Engineer: The target is a bacterial ribbon-helix-helix protein of the CopG family, and the site is a long, mostly helical stretch interrupted by a loop. The binder is an 89-residue minibinder.

Target sequence: MNVSIGERWETYVEALLKTGRYGSASEIVREGLRLVEEREAKLAALRETIDAAIAEDKWHTMEEVEAQLEADLDAWEAKAAKV

Starting binder: GRLLNIVMFILKDAASLESLERTKAGLELIKKAAESKSEEAIKEAFRNFLKVNLGAEHGLSEDEVEDFVKENYDLNVDLEKGIFTVTPK

The two are predicted to dock like this:
Amino acid sequence: MNVSIGERWETYVEALLKTGRYGSASEIVREGLRLVEEREAKLAALRETIDAAIAEDKWHTMEEVEAQLEADLDAWEAKAAKV
Amino acid sequence: GRLLNIVMFILKDAASLESLERTKAGLELIKKAAESKSEEAIKEAFRNFLKVNLGAEHGLSEDEVEDFVKENYDLNVDLEKGIFTVTPK
């Protein structure tokens, strides 16, 4: 695999190396890939949440959602009062 | 609709008062948009709700969530039938 990152990113990598926080350009690239991997995992989890809600195929009214929200707030307040 | 089931999933995972208050604020804005009787305003209110609340729950920026949702899902609003739903592209 051949990759060109362009002058903007080459200049940025050179600047990062001057900070002393990184030991090599390869280290910077590997850290960048780790962050991309982390972001992709978060997007996968987001997709799972949305798809699960769609697959459940439940119908809710706004009134039902508001009632659940108020019940959850009441439960939280009751828990806090017992602390 | 099915779009509101996403809100129920967010409530199920709420672990803090901050998350519940964030959800409440977002729902109030959706209700206000519904008063306008504009399907596009309601869709935008839902998009904002999703990007703020799902972003917080998943550790993603609002822009990241907004881009992902727009790219992968269609939001559907039919005011005459009271239907709010989300479908994969």
């Amino acid at each position: 695999m051949n990759v060109s990152i362009g002058e903007r990113w080459e200049t940025y990598v050179e600047a990062l190396l001057k900070t002393g926080r990184y030991g090599s350009a390869s280290e910077i690239v590997r850290e960048g890939l780790r962050l991309v991997e982390e972001r992709e995992a978060k997007l996968a989890a987001l997709r799972e949440t949305i798809d699960a809600a769609i697959a459940e195929d439940k119908w809710h009214t706004m009134e039902e959602v508001e009632a659940q929200l108020e019940a959850d707030l009441d439960a939280w307040e009751a828990k806090a009062a017992k602390v | 609709g099915r779009l509101l089931n996403i809100v129920m999933f967010i409530l199920k995972d709420a672990a803090s008062l901050e998350s519940l208050e964030r959800t409440k604020a977002g729902l109030e804005l959706i209700k206000k948009a519904a008063e306008s009787k504009s399907e596009e305003a309601i869709k935008e209110a839902f998009r904002n709700f999703l990007k703020v609340n799902l972003g917080a729950e998943h550790g993603l920026s609002e822009d990241e969530v907004e881009d992902f949702v727009k790219e992968n899902y269609d939001l559907n609003v039919d005011l005459e039938k009271g239907i709010f739903t989300v479908t994969p592209k």

How do they fit together?

Analyst: Every structure and effect on binding here is a prediction model's presumably reasonable guess, and none is a measurement. The binder's third and fourth helices and its strands meet the target helix from R39 to E56. Its opening loop lies beside the target loop around W59 and H60, and its first two helices face the target helix from M62 to W76. Each candidate is compared with the template, meaning the best binder so far.

Engineer: What happens with N5E in the opening loop and P88D in the last strand?

Analyst: Predicted affinity is about the same, so the template stays. Binder N5 hydrogen-bonds to target A53, E56 and H60. E5 instead bonds to the backbone of target D57 and K58, near the like-charged E56. At position 88, packing on target I54 gives way to a salt bridge with R47, close to the negative D51. Attraction and repulsion may cancel.

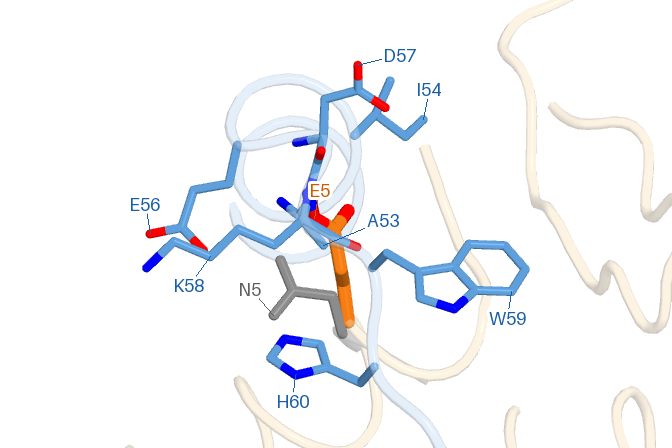
N5E beside target E56, D57, K58 and H60, with the old side chain gray, the new one orange and target residues blue. These views use one predicted model apiece and draw its polar contacts as dashes; the text follows the consensus of the predictions, so the two can differ.

Engineer: And R2Y in the opening loop, with D13M in the first helix?

Analyst: This candidate scores above the template and replaces it. Binder R2 forms a salt bridge with target D57, whereas Y2 makes a backbone-to-backbone hydrogen bond with target M62. Binder D13 has no steady partner, but M13 rests against target T49. Binder L4 and N5 give up some contacts. Backbone pairing and added nonpolar packing could both help, though neither is isolated.

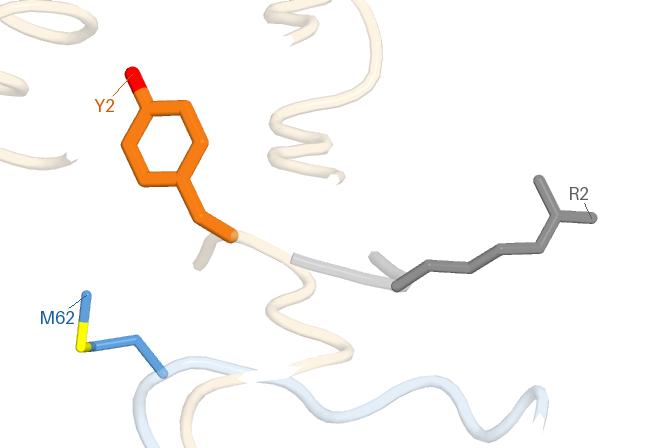
R2Y near target M62, with the old binder laid onto the new pose.

Engineer: What does F84I do in the last strand?

Analyst: It is predicted to boost binding and is carried forward. Phenylalanine has no lasting target contact, and isoleucine only grazes target W59. Nearby, binder V86 gains packing against target I54, so the smaller, beta-branched side chain may help indirectly by changing how the strand sits.

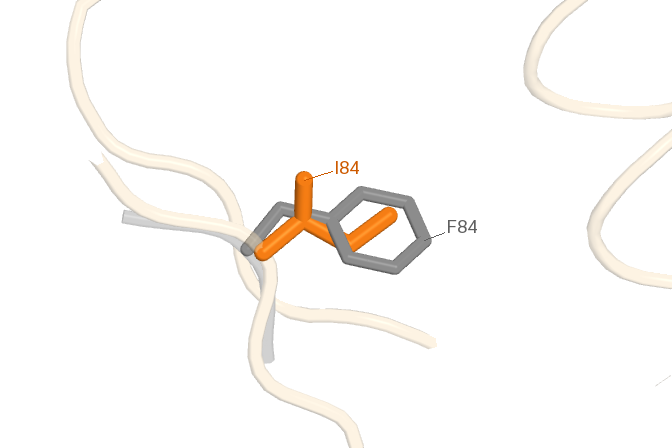
F84I, with no target residue close enough to be drawn.

Engineer: How about Y2S, with K24F in the second helix and Y73S in the first strand?

Analyst: That candidate is far less likely to bind, by the model, and is dropped. Its placement is too uncertain to describe new contacts. In the template, Y2 pairs with target M62, K24 lies against target L69 and forms a salt bridge with E70, and Y73 covers target I50 and I54 while hydrogen-bonding to D51. Serine cannot fill a tyrosine's space and phenylalanine cannot form a salt bridge, but their shares of the loss are unknown.

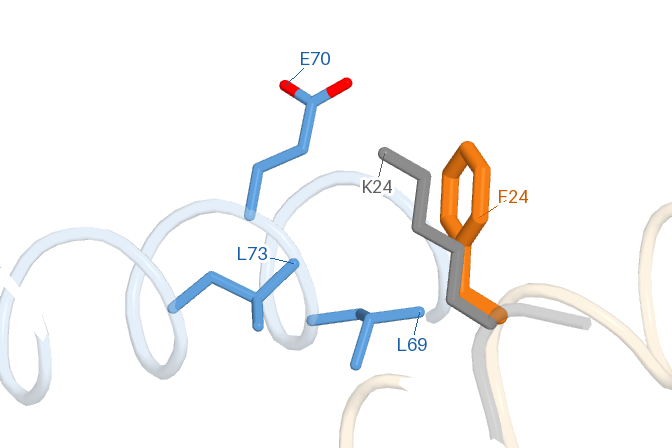
K24F with target L69, E70 and L73.

Engineer: What about L4P in the opening loop and I30R in the second helix?

Analyst: The pair is computed to be unfavorable and is not kept. Binder L4 pairs its backbone with target H60 and touches M62. Proline, which has no amide hydrogen to donate, lies against target W59 instead. The H60 bond passes to binder L3, and binder Y2 loses its hold on M62. Where I30 only brushes target M62, R30 packs against it and forms a salt bridge with E66. The shifted loop pairing may outweigh that gain.

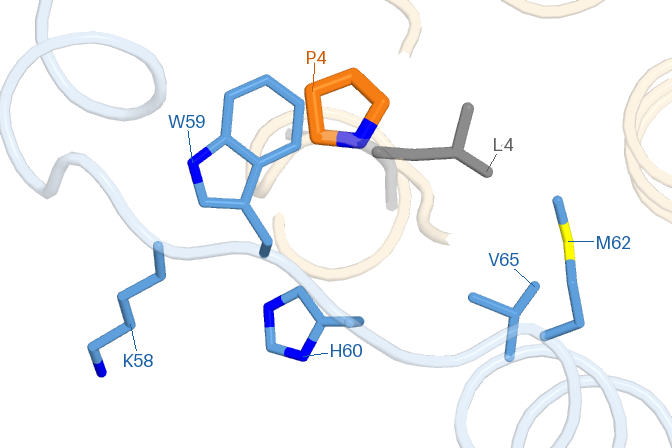
L4P beside target W59, H60 and M62.

Engineer: And L17K in the second helix, with L60K in the loop after the third?

Analyst: Predicted affinity is much lower, so both leucines stay. Binder position 17 trades packing on target W76 for a salt bridge with E77. Binder L60 nestles against target K42, L43 and L46, while K60 keeps only K42, and neighboring binder H58 and G59 lose hydrogen bonds. Charge probably suits these nonpolar surfaces poorly, although either substitution could dominate.

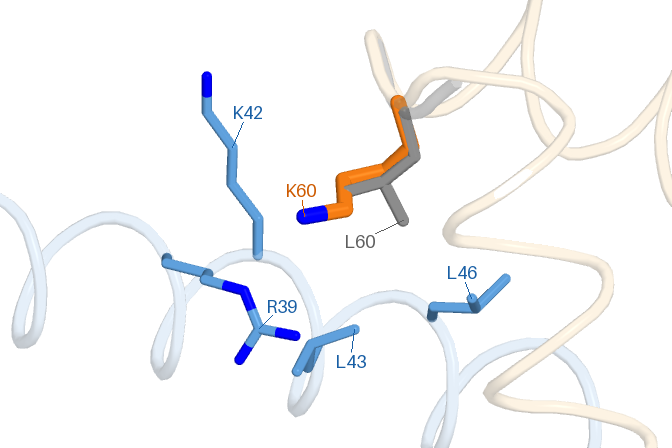
L60K with target R39, K42, L43 and L46.

Engineer: How does I6V in the opening loop fare with T85S and P88K in the last strand?

Analyst: Together they are computed to be favorable, and this becomes the template. The shorter V6 keeps target A53 but no longer reaches I50. S85 touches target W59 just as threonine does, and position 88 moves from target I54 to D51. Binder L3 and I30 gain packing on target H60 and M62, respectively. These contacts do not single out a cause.

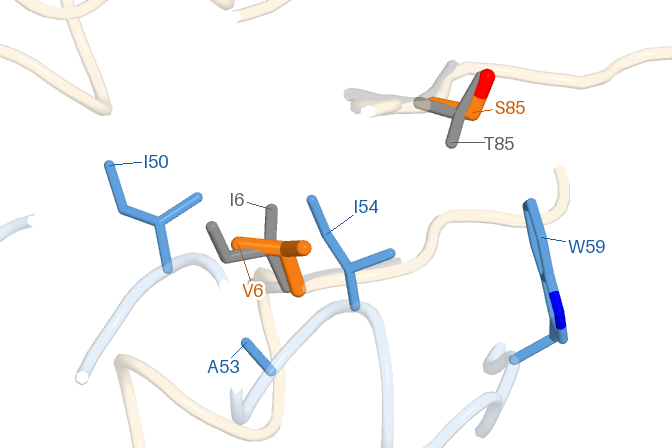
I6V and T85S with target I50, A53, I54 and W59.

Engineer: What comes of F68R in the fourth helix, together with Y73D?

Analyst: It scores far below the template and is set aside. Binder F68 spreads across target L43, L46 and R47, whereas R68 retains only L43 and adds a salt bridge to E40. D73 has no steady contact, giving up tyrosine's hold on target I50, I54 and D51. A new charge pair seems a poor exchange for aromatic cover over this hydrophobic helix face.

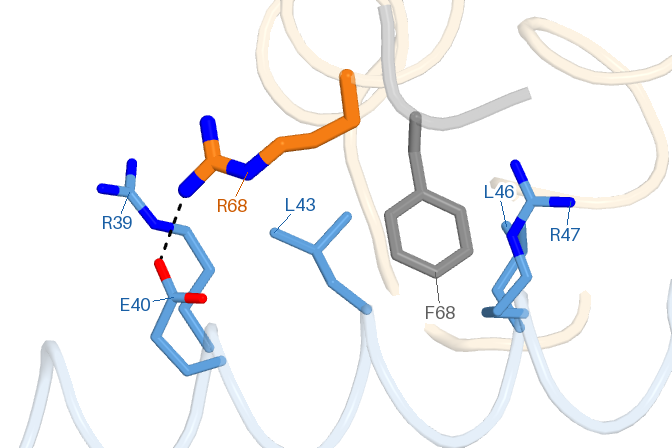
F68R among target E40, L43, L46 and R47.

Engineer: What if K88P restores the proline?

Analyst: Predicted binding is essentially unchanged, and K88 stays. Proline rests on target I54 in place of lysine's contact with D51. Either seems acceptable, which suggests that P88K contributes little to the earlier gain.

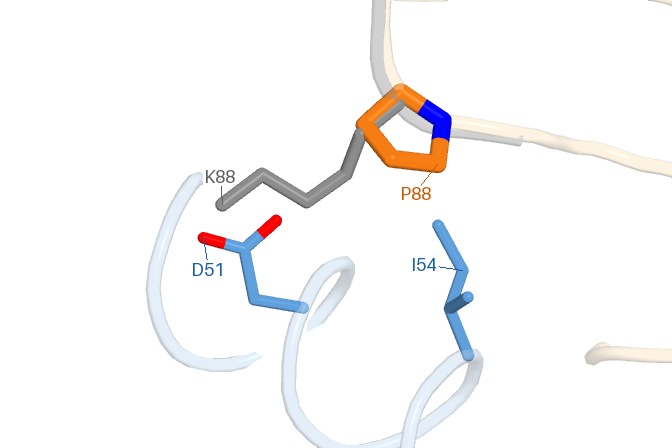
K88P beside target D51 and I54.

Engineer: And L4N, with A15K in the loop after the first helix?

Analyst: The candidate scores level with the template, which is retained. N4 loses leucine's packing on target M62 but preserves the backbone bond to H60, unlike proline. That bond may matter more than the side chain. Binder position 15 only skims target W76 as either alanine or lysine.

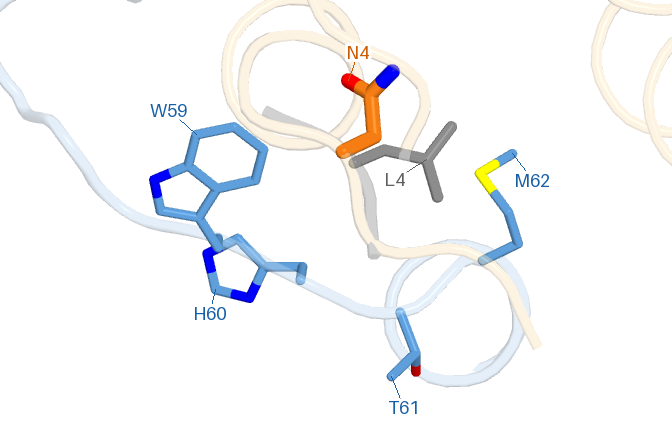
L4N alongside target W59, H60, T61 and M62.

Engineer: What does F9Y do in the first helix?

Analyst: It is computed to be neutral and is not adopted. Both rings lie on target A52 and A53, and the added hydroxyl finds no hydrogen-bond partner on the target.

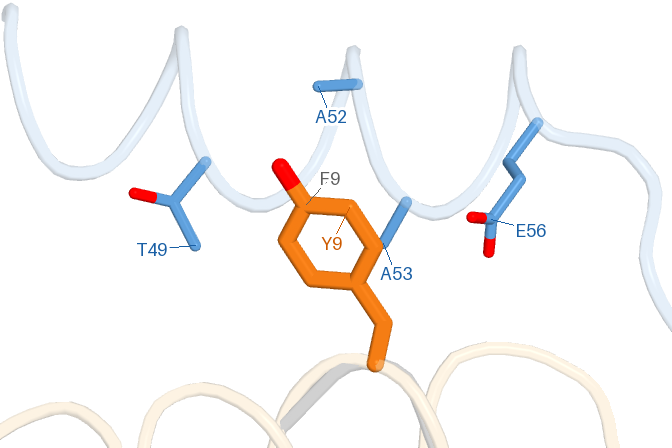
F9Y with target T49, A52, A53 and E56.

Engineer: How about V6R?

Analyst: It is predicted to diminish binding, so valine stays. Arginine keeps the contact with target A53 and adds a salt bridge to E56 and a backbone bond to K58. However, binder L3 and M8 lose target H60, binder V7 loses target V65, and binder F9 picks up new partners. The long, charged side chain appears to rearrange its surroundings at a cost that its own bonds do not repay.

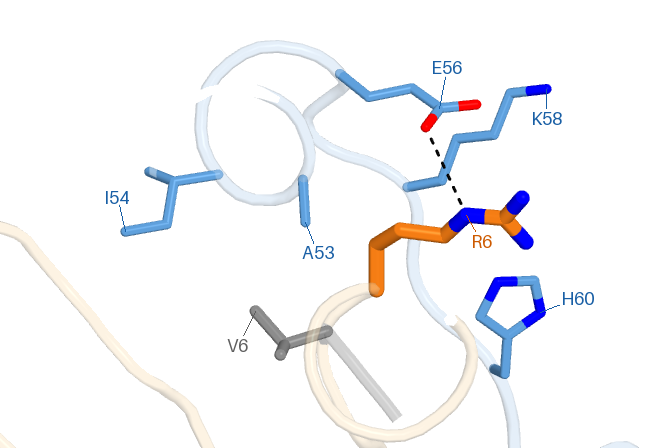
V6R near target A53, E56, K58 and H60.

Engineer: And Y2F?

Analyst: By the model, it is about equally likely to bind, and the template keeps tyrosine. Both residues make the backbone bond with target M62, so the hydroxyl looks dispensable.

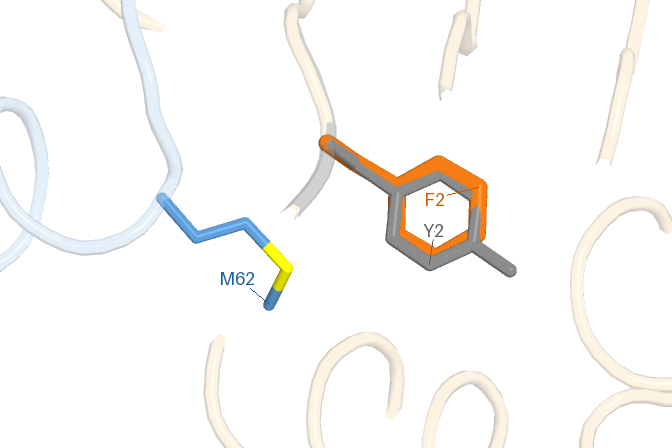
Y2F beside target M62.

Engineer: What about Y2R, with L11Y in the first helix and L20F in the second?

Analyst: Predicted affinity is lower, and none is carried forward. R2 leaves the backbone of target M62 to lie against W59, and binder L4 loses its bond to target H60. Y11 keeps leucine's contacts with target Q68 and L69 and adds hydrogen bonds to their backbones and to D72. F20 meets the same target residues as leucine: L69, D72, L73 and W76. Lost loop pairing is a plausible cause, but the bulkier rings could also contribute.

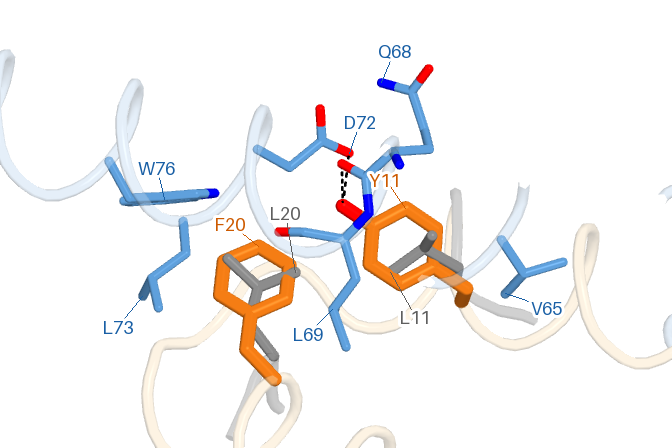
L20F and L11Y with target Q68, L69, D72, L73 and W76.

Engineer: How do F9I and I30M fare with E64D in the fourth helix?

Analyst: They score about the same as the template, which stands. I9 keeps target A53 but loses A52, M30 touches target M62 more lightly than isoleucine does, and binder D64 preserves the salt bridge to target R39. Each retains its nonpolar or acidic character, which may explain the tolerance.

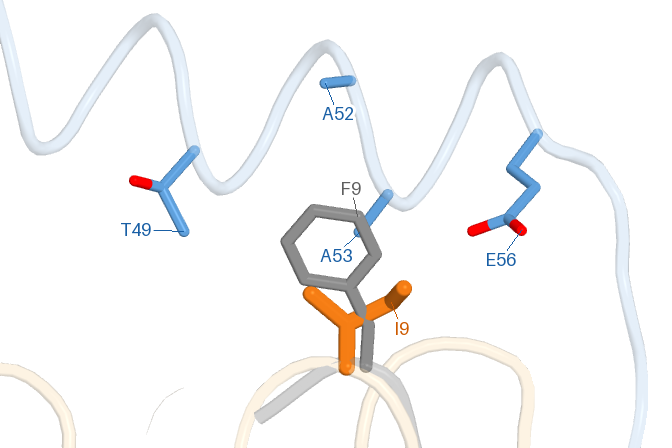
F9I near target T49, A52, A53 and E56.

Engineer: And Y2H, V6W and F9N together?

Analyst: That combination is less likely to bind, by the model, and is discarded. H2 touches target T61 and lacks the backbone bond to M62. W6 meets target I50 in place of A53. N9 keeps target A53 and hydrogen-bonds to E56, but loses A52. Binder L3 also comes away from target H60 and T61, again suggesting a disturbed opening loop, with no single substitution clearly responsible.

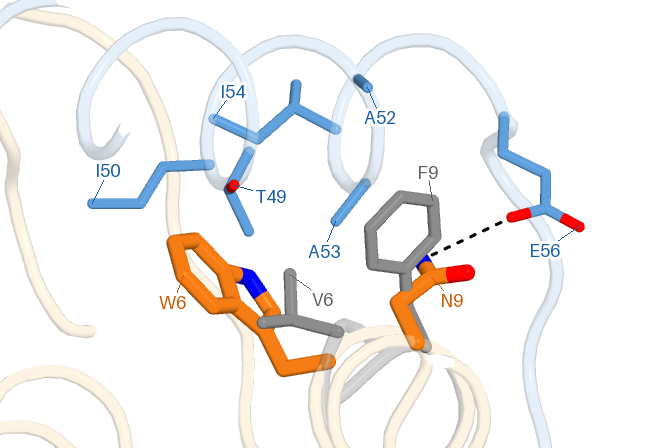
F9N and V6W with target I50, A52, A53 and E56.

Engineer: What does V6I do by itself?

Analyst: Predicted affinity is higher, making this the template. Isoleucine reaches target I50 while keeping valine's contact with A53. Binder F9 gains packing on target T49, and binder V86 on target I50. The extra carbon seems to fill a nonpolar space. Since K88P is neutral, the earlier gain from I6V, T85S and P88K may come from T85S, though that substitution never appears alone.

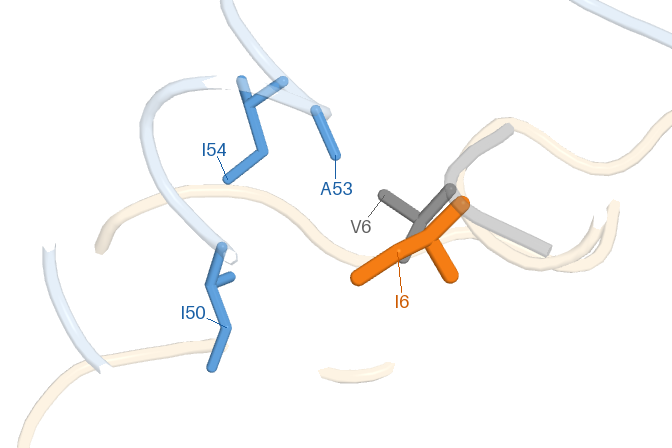
V6I beside target I50, A53 and I54.

Engineer: Which design is best overall?

Analyst: This last one. It carries R2Y, D13M, F84I, T85S and P88K, scores far above the start, and has a confidently predicted interface.

Final binder: GYLLNIVMFILKMAASLESLERTKAGLELIKKAAESKSEEAIKEAFRNFLKVNLGAEHGLSEDEVEDFVKENYDLNVDLEKGIISVTKK

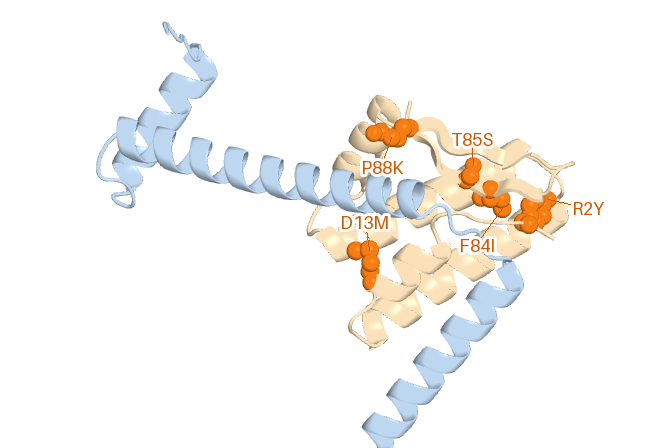
The final complex, with the target pale blue, the binder pale orange and side chains that differ from the start as orange spheres.

Engineer: So what does this target want from a binder?

Analyst: The predictions favor nonpolar cover along both target helices. Binder L54, L60, F68 and Y73 bring leucines and aromatic rings to target L43, L46, I50 and I54. Binder M8, L11, L17, L20 and L27 cover the stripe of target V65, L69, L73 and W76. Salt bridges flank this packing, from binder K24, K31 and E64 to target E70, E66 and R39, respectively.

Between the helices, they favor a binder loop whose positions 2 and 4 pair with the backbone of target M62 and H60, with tyrosine or phenylalanine at 2. Isoleucine at binder positions 6 and 84 has the most direct support, while M13 and S85 are supported only in combination. Positions 9 and 88 allow some variety.

They disfavor arginine at binder position 6 and, on the evidence of combined substitutions, proline at 4 and charged or small polar replacements for L17, L60, F68 and Y73. In these candidates, a new salt bridge is not predicted to make up for lost hydrophobic packing or shifted backbone pairing.